The target is a bacterial CRM domain-containing protein: MTSSNADKKHLRRLGHNLKPVVTVAGNGLTENVTNEIERALTDHELIKIKLVAEDRDAKKALTNTICTGHNATLVQSIGHMLLIYRKAKTPDPRLSNLLR

The starting binder is an antibody Fv, its heavy chain (HC) and light chain (LC) each numbered sequentially: VH: QVQLVESGGGVVRPGRSLRLSCAASGFTFSDHDMNWVRQAPGKGLEWVAYILFVYSNKYYRDSVKGRFTISRDDSKNTLYLQMNSLRTEDTAVYYCARVLFLDVPGHGRTTVMDVWGLGTTVTVSS VL: DIVMTQSPLSLSVTPGEPASISCRSSQSLLASDGNNFLDWYLQKPGHSPQLLIYLGSIRFSGVPDRFSGSGSGTEYTLKISRVEAEDVGVYYCMQQYKLPYTFGQGTKLEIK

A model of the two together, with the target as the first chain:
Amino acid sequence: MTSSNADKKHLRRLGHNLKPVVTVAGNGLTENVTNEIERALTDHELIKIKLVAEDRDAKKALTNTICTGHNATLVQSIGHMLLIYRKAKTPDPRLSNLLR
Amino acid sequence: QVQLVESGGGVVRPGRSLRLSCAASGFTFSDHDMNWVRQAPGKGLEWVAYILFVYSNKYYRDSVKGRFTISRDDSKNTLYLQMNSLRTEDTAVYYCARVLFLDVPGHGRTTVMDVWGLGTTVTVSS
Amino acid sequence: DIVMTQSPLSLSVTPGEPASISCRSSQSLLASDGNNFLDWYLQKPGHSPQLLIYLGSIRFSGVPDRFSGSGSGTEYTLKISRVEAEDVGVYYCMQQYKLPYTFGQGTKLEIK
């Protein structure tokens, strides 16, 4: 039986040194940004996103929109960084941050 | 000392089931992905199944999908392979293997199978 | 599936002499980041496999420096600069580029 707390701890370890794949800033979640996030989740499963939001409420709203919209699990949110996870049906061992 | 020991092999007729166990010691089992790899008599190595330590995600070679189930019990430091509907072509020595994450300067992260068990023999014959 | 083909399938070597084993893949194992997802294993007689080389050319911890790996794309080579008696066994290449992971058929190394 998998525990979400234990799994998130493992994912935080795996994601510690990841670089952000995209920055979400003033224009929010444009079509290009949304497509980039989707591609990155499909390829890497575990990704880091830089969020530059005006205030705490705006950051929380963007985080919820990203996680809900991409069906992704929030692993960690610290400072301007968001670490999110979504399992791929057929992961790529060269690209998946869980297999590599 | 890091050690993996398989058990549960035996001689069975086609269509029957066996459950293999792989007991781990000398390391933090819950931090490692695991593999099953098999070797038919006089033949080469063949990858069978992979299980992650995160969410216990599982992957199989096509010839065993739907018949074999890889699983783990981290509280018992034990990896399992439930083998149902066994066929003669499943006859092999079965090894469990530990996956190690390596952070390699200039290459990034990669994984290797750094520790293998001693193997357990499964014979499927009519 | 990626087919891995080794040559030769068997090799007899005088102690102290070099040995070379080739591995060819049915498709490139070179990723866009420049890494070659090819590993080498040795299975000594009566033993389970042990890792020698990963990412095409990197020696695993504790592996003697007489072992070296080279190659890229679809062609890979394992070399032993001076074969010793403890090197006898079957050598396998394995690709980690794509699921399912696949091995070559093995190269048996014997001492003359």

Nothing here is measured in an assay; all structures and effects on binding are a model's predictions.

The first candidate swaps H to D at HC position 107, in CDR-H3, and predicted binding is essentially unchanged. The histidine forms a backbone hydrogen bond with target R100, whereas the aspartate has no steady partner. That bond therefore seems dispensable, and a negative charge near an arginine does not guarantee a salt bridge. The starting design remains the baseline.

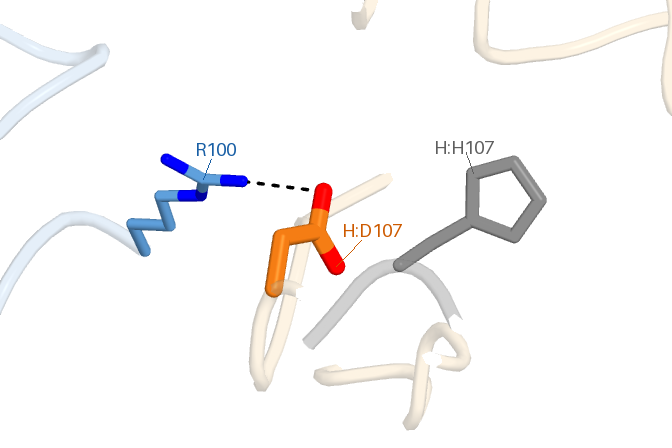
H to D at HC position 107 is shown with target R100, the old side chain in gray, the new in orange and the target in blue. Each close-up shows one of several predicted models, with close polar atoms joined by dashes; a bond that most other predictions lack is treated as absent in the text.

Swapping Y to E at HC position 55, in CDR-H2, makes predicted binding much weaker. The tyrosine rests against target D7, L11 and Y85, bridging a helix and a strand, and makes a backbone hydrogen bond to D7. With glutamate, the binder cannot be placed reliably. Losing the ring while bringing a negative charge toward D7 is the likely cause.

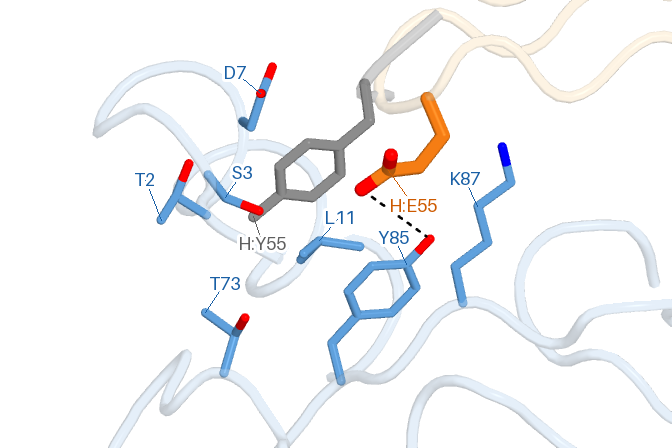
Y to E at HC position 55 is shown among target residues including D7, L11 and Y85.

The next candidate carries L to K at HC position 52, also in CDR-H2. Predicted binding is far weaker. The leucine sits against target L98 and L99, and the lysine variant has no dependable modelled position. Those nonpolar partners probably offer a charged group nothing in return for the water it must shed.

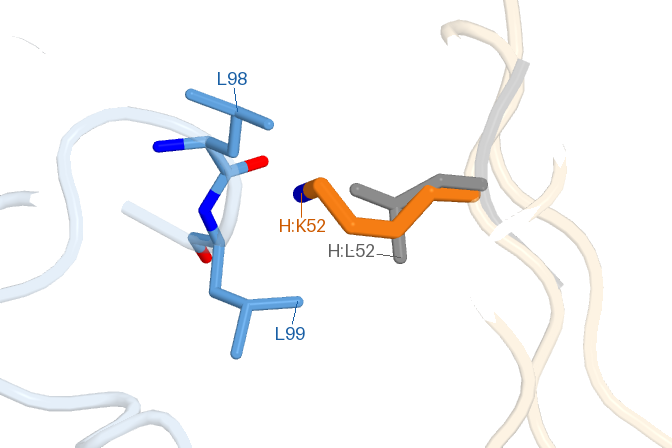
L to K at HC position 52 is laid onto the earlier design's pose, beside target L98 and L99.

With Y to F at HC position 55, predicted binding stays about level. Phenylalanine keeps the backbone bond and the contacts with target D7, L11 and Y85, and also reaches M1 and S3. Elsewhere, HC F101 loses touch with target L14, and HC R109 loses its hydrogen bond to that residue's backbone. The ring appears to matter more than the hydroxyl, but the swap is not kept.

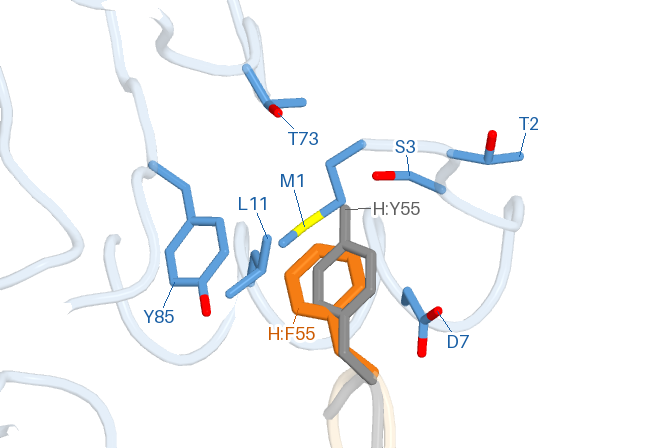
Y to F at HC position 55 appears with target residues including M1, S3, D7, L11 and Y85.

A swap of Y to L at HC position 59, in CDR-H2, gives much weaker predicted binding. The tyrosine lies against P91 in a target loop, while with leucine the arrangement of the complex is uncertain. Aromatic faces pair well with proline rings, and a shorter, branched side chain may be unable to supply that flat surface.

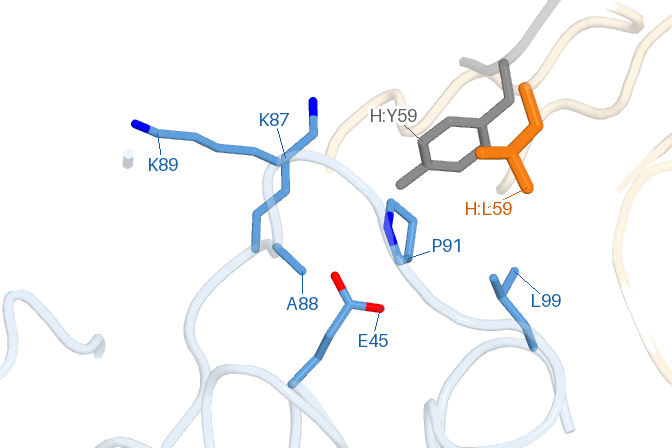
Y to L at HC position 59 is drawn with target P91 and neighbours including K87 and L99.

For Y to K at HC position 55, predicted binding is weaker. No reliable geometry emerges to show what becomes of the tyrosine's contacts with target D7, L11 and Y85. Lysine could in principle pair with D7, but a complementary charge apparently does not replace the ring.

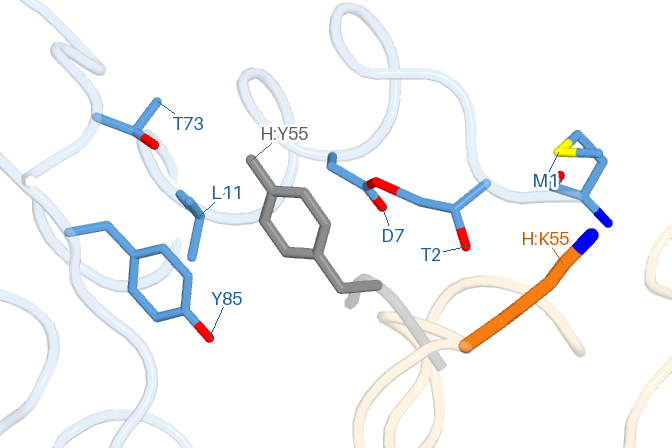
Y to K at HC position 55 is laid onto the earlier design's pose, near target D7, L11 and Y85.

Another CDR-H2 candidate has N to P at HC position 57, and its predicted binding is far weaker. The asparagine hydrogen-bonds to target Y85 and leans on K87; the proline variant cannot be positioned with confidence. Proline lacks a polar side chain and constrains the backbone, so either the missing bond or a distorted loop could be responsible.

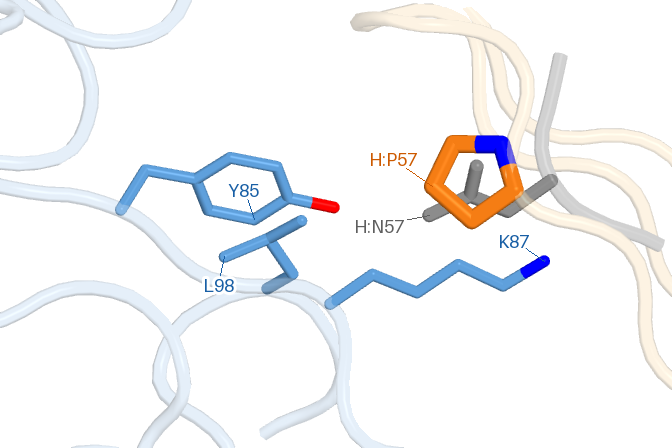
N to P at HC position 57 is shown with target Y85, K87 and L98.

Swapping F to M at HC position 53, in CDR-H2, makes predicted binding stronger. Methionine meets the same helical residues as phenylalanine, target H10 and L14, and HC S30 gains a backbone hydrogen bond to H10. A slimmer, more flexible side chain may preserve the nonpolar contact while letting neighbouring CDR-H1 settle against the helix. This candidate becomes the baseline.

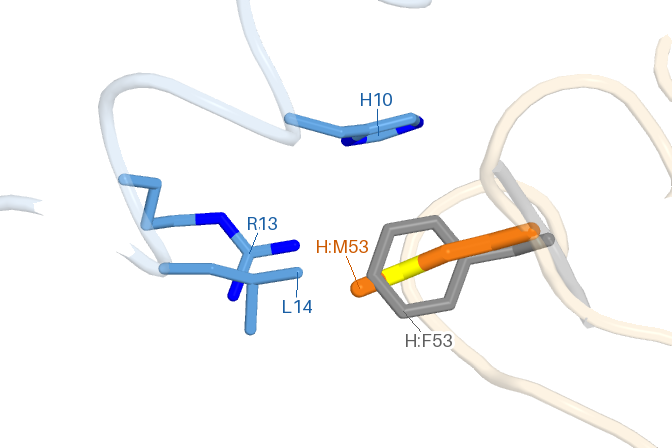
F to M at HC position 53 appears beside target H10, R13 and L14.

On that baseline, V to R at HC position 54 leaves predicted binding much weaker. This CDR-H2 valine nestles among target H10, L11 and L98, where the helix meets a loop. The arginine variant yields no trustworthy arrangement, plausibly because a long, charged side chain cannot fit a site suited to a small nonpolar one.

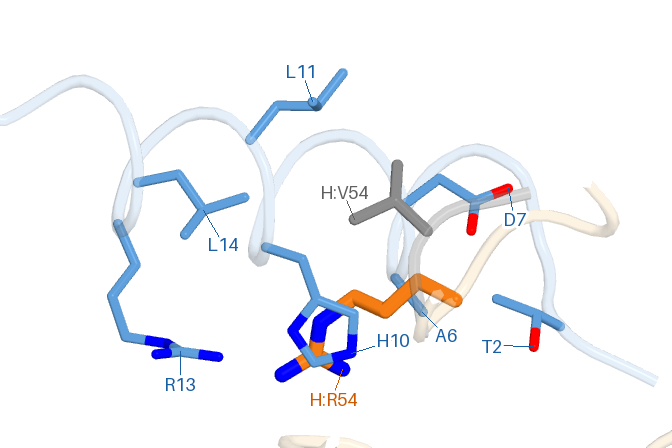
V to R at HC position 54 is laid onto the earlier design's pose, with target residues including D7, H10, L11 and L14.

The swap of Y to K at HC position 55 returns, now alongside HC M53. Predicted binding is weaker than the baseline's. Lysine retains the backbone bond to target D7 but none of the ring's packing against D7, L11 and Y85. Target H10 also loses its contacts with HC S30 and V54, and target L14 parts from HC F101. In exchange, HC V54 touches target D7, HC S56 hydrogen-bonds to it, and LC Y97 adds a backbone bond to target R94. These gains seem too small to offset the lost packing, and the tyrosine stays.

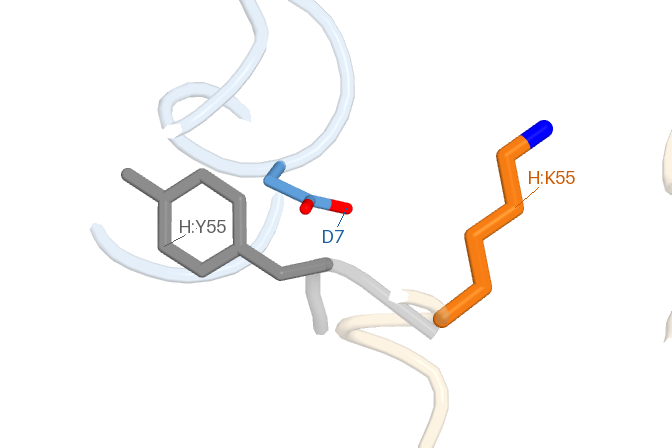
Y to K at HC position 55 is shown with target D7, the old binder laid onto the new pose.

With K to S at LC position 98, in CDR-L3, predicted binding is much stronger. The lysine only grazes target P93, and the serine only brushes P93 and R94, so direct contact explains little. Elsewhere, LC Y97 gains a backbone hydrogen bond to target R94, and HC Y59 gains a hydrogen bond to target K87. Removing a long, positive side chain may ease the approach to this basic target loop. The serine joins HC M53 in the baseline.

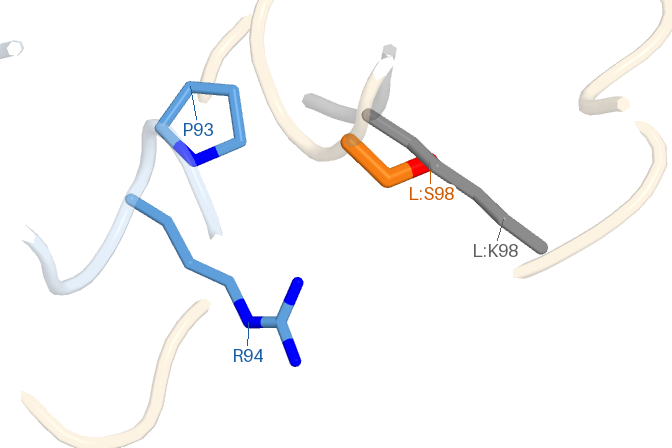
K to S at LC position 98 is drawn beside target P93 and R94.

The next candidate repeats Y to E at HC position 55 on the updated baseline, and predicted binding is far weaker. The tyrosine still lies across target D7, L11 and Y85, and glutamate again leaves the binder's placement unresolved. The swaps carried forward do not appear to make an acid tolerable here.

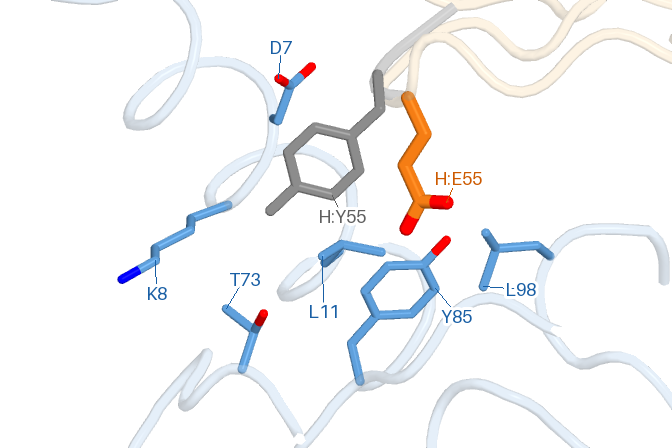
Y to E at HC position 55 is laid onto the earlier design's pose, among target residues including D7, K8, L11 and Y85.

For L to V at HC position 52, predicted binding is much weaker. Leucine's contact with target L98 and L99 gives way to a complex with no well-defined geometry. Valine is also nonpolar, so that property alone is insufficient; its shorter reach or its branching next to the backbone may spoil the fit.

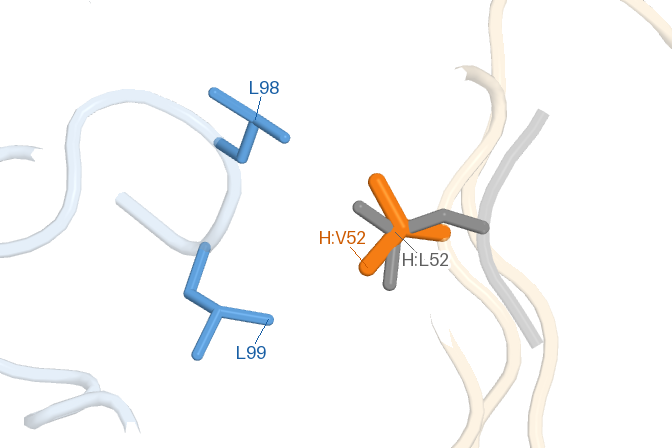
L to V at HC position 52 appears with target L98 and L99.

A swap of L to I at HC position 52 makes predicted binding far weaker too. Isoleucine matches the size of the leucine that meets target L98 and L99, yet the binder again lacks a dependable placement. Taken with lysine and valine, this suggests that the site needs leucine's particular shape as well as its hydrophobicity. The baseline keeps its leucine.

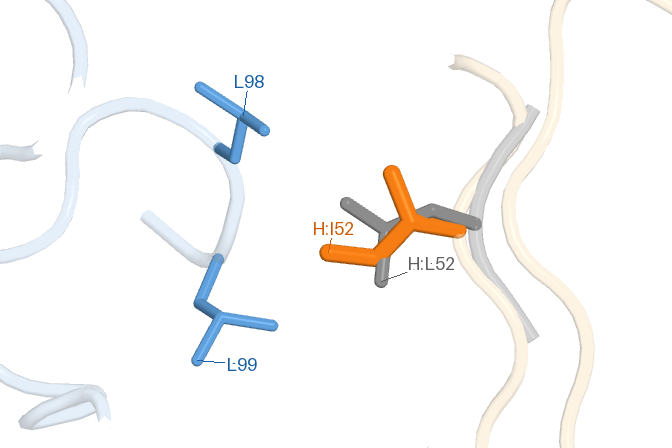
L to I at HC position 52 is shown next to target L98 and L99.

Swapping D to N at HC position 33, in CDR-H1, gives much stronger predicted binding. The aspartate scarcely reaches target L98, whereas asparagine hydrogen-bonds to its backbone. A likely reason is that an amide can donate a hydrogen to a backbone carbonyl, which a carboxylate cannot, and is less costly to bury. HC V54 also regains a contact with target L98 seen in an earlier baseline, while the bonds from HC Y59 to target K87 and from HC H107 to target R100 disappear. The swap is kept.

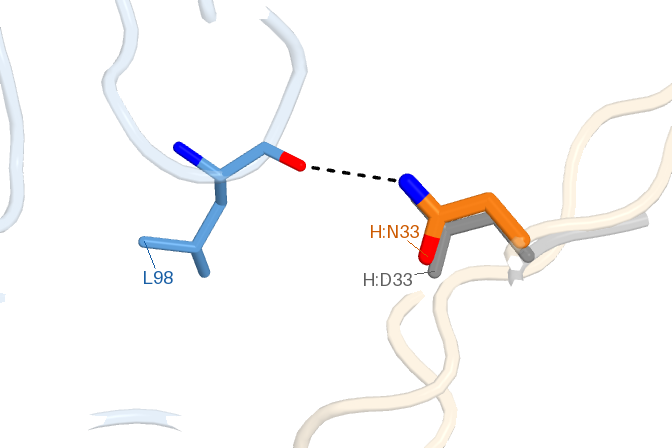
D to N at HC position 33 is drawn with target L98.

The best design overall combines HC N33, HC M53 and LC S98. Its interface is modelled with confidence, and its predicted binding is much stronger than that of the start.

Its sequence is: VH: QVQLVESGGGVVRPGRSLRLSCAASGFTFSDHNMNWVRQAPGKGLEWVAYILMVYSNKYYRDSVKGRFTISRDDSKNTLYLQMNSLRTEDTAVYYCARVLFLDVPGHGRTTVMDVWGLGTTVTVSS VL: DIVMTQSPLSLSVTPGEPASISCRSSQSLLASDGNNFLDWYLQKPGHSPQLLIYLGSIRFSGVPDRFSGSGSGTEYTLKISRVEAEDVGVYYCMQQYSLPYTFGQGTKLEIK

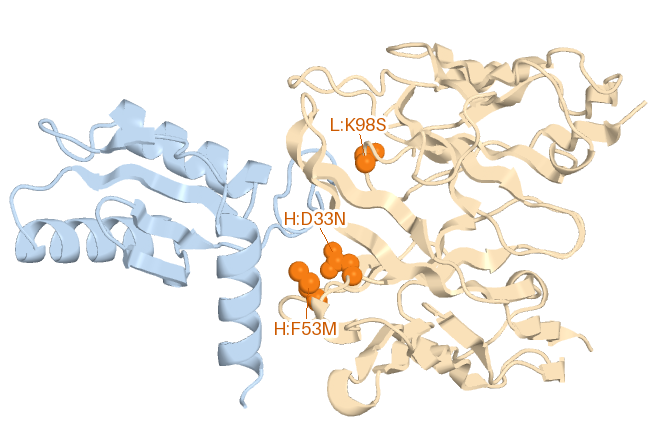
The whole final complex shows the target in pale blue and the binder in pale orange, with side chains that differ from the start as orange spheres.

Against this target, the predictions favor a closely fitted CDR-H2. On the HC, that means leucine at 52 against target L98 and L99, flexible methionine at 53 and compact valine at 54 against the helix, and an aromatic ring at 55 across target D7, L11 and Y85. They also favor keeping HC N57 for its bond to target Y85 and HC Y59 for its contact with target P91. Outside this loop, the preference is for a neutral hydrogen-bond donor at HC 33 and for small, uncharged serine over lysine at LC 98.

Other modelled contacts persist from start to finish, although no swap tests them. HC D31 and LC D33 form salt bridges with target R13 and R100 respectively, HC R109 and T111 hydrogen-bond to the target backbone, and the rings of HC F101 and LC F37, Y97 and Y101 together cover target P93, R94 and R100.

The predictions argue against charged side chains at HC 52, 54 and 55, branching next to the backbone at HC 52, proline at HC 57, and leucine in place of the ring at HC 59.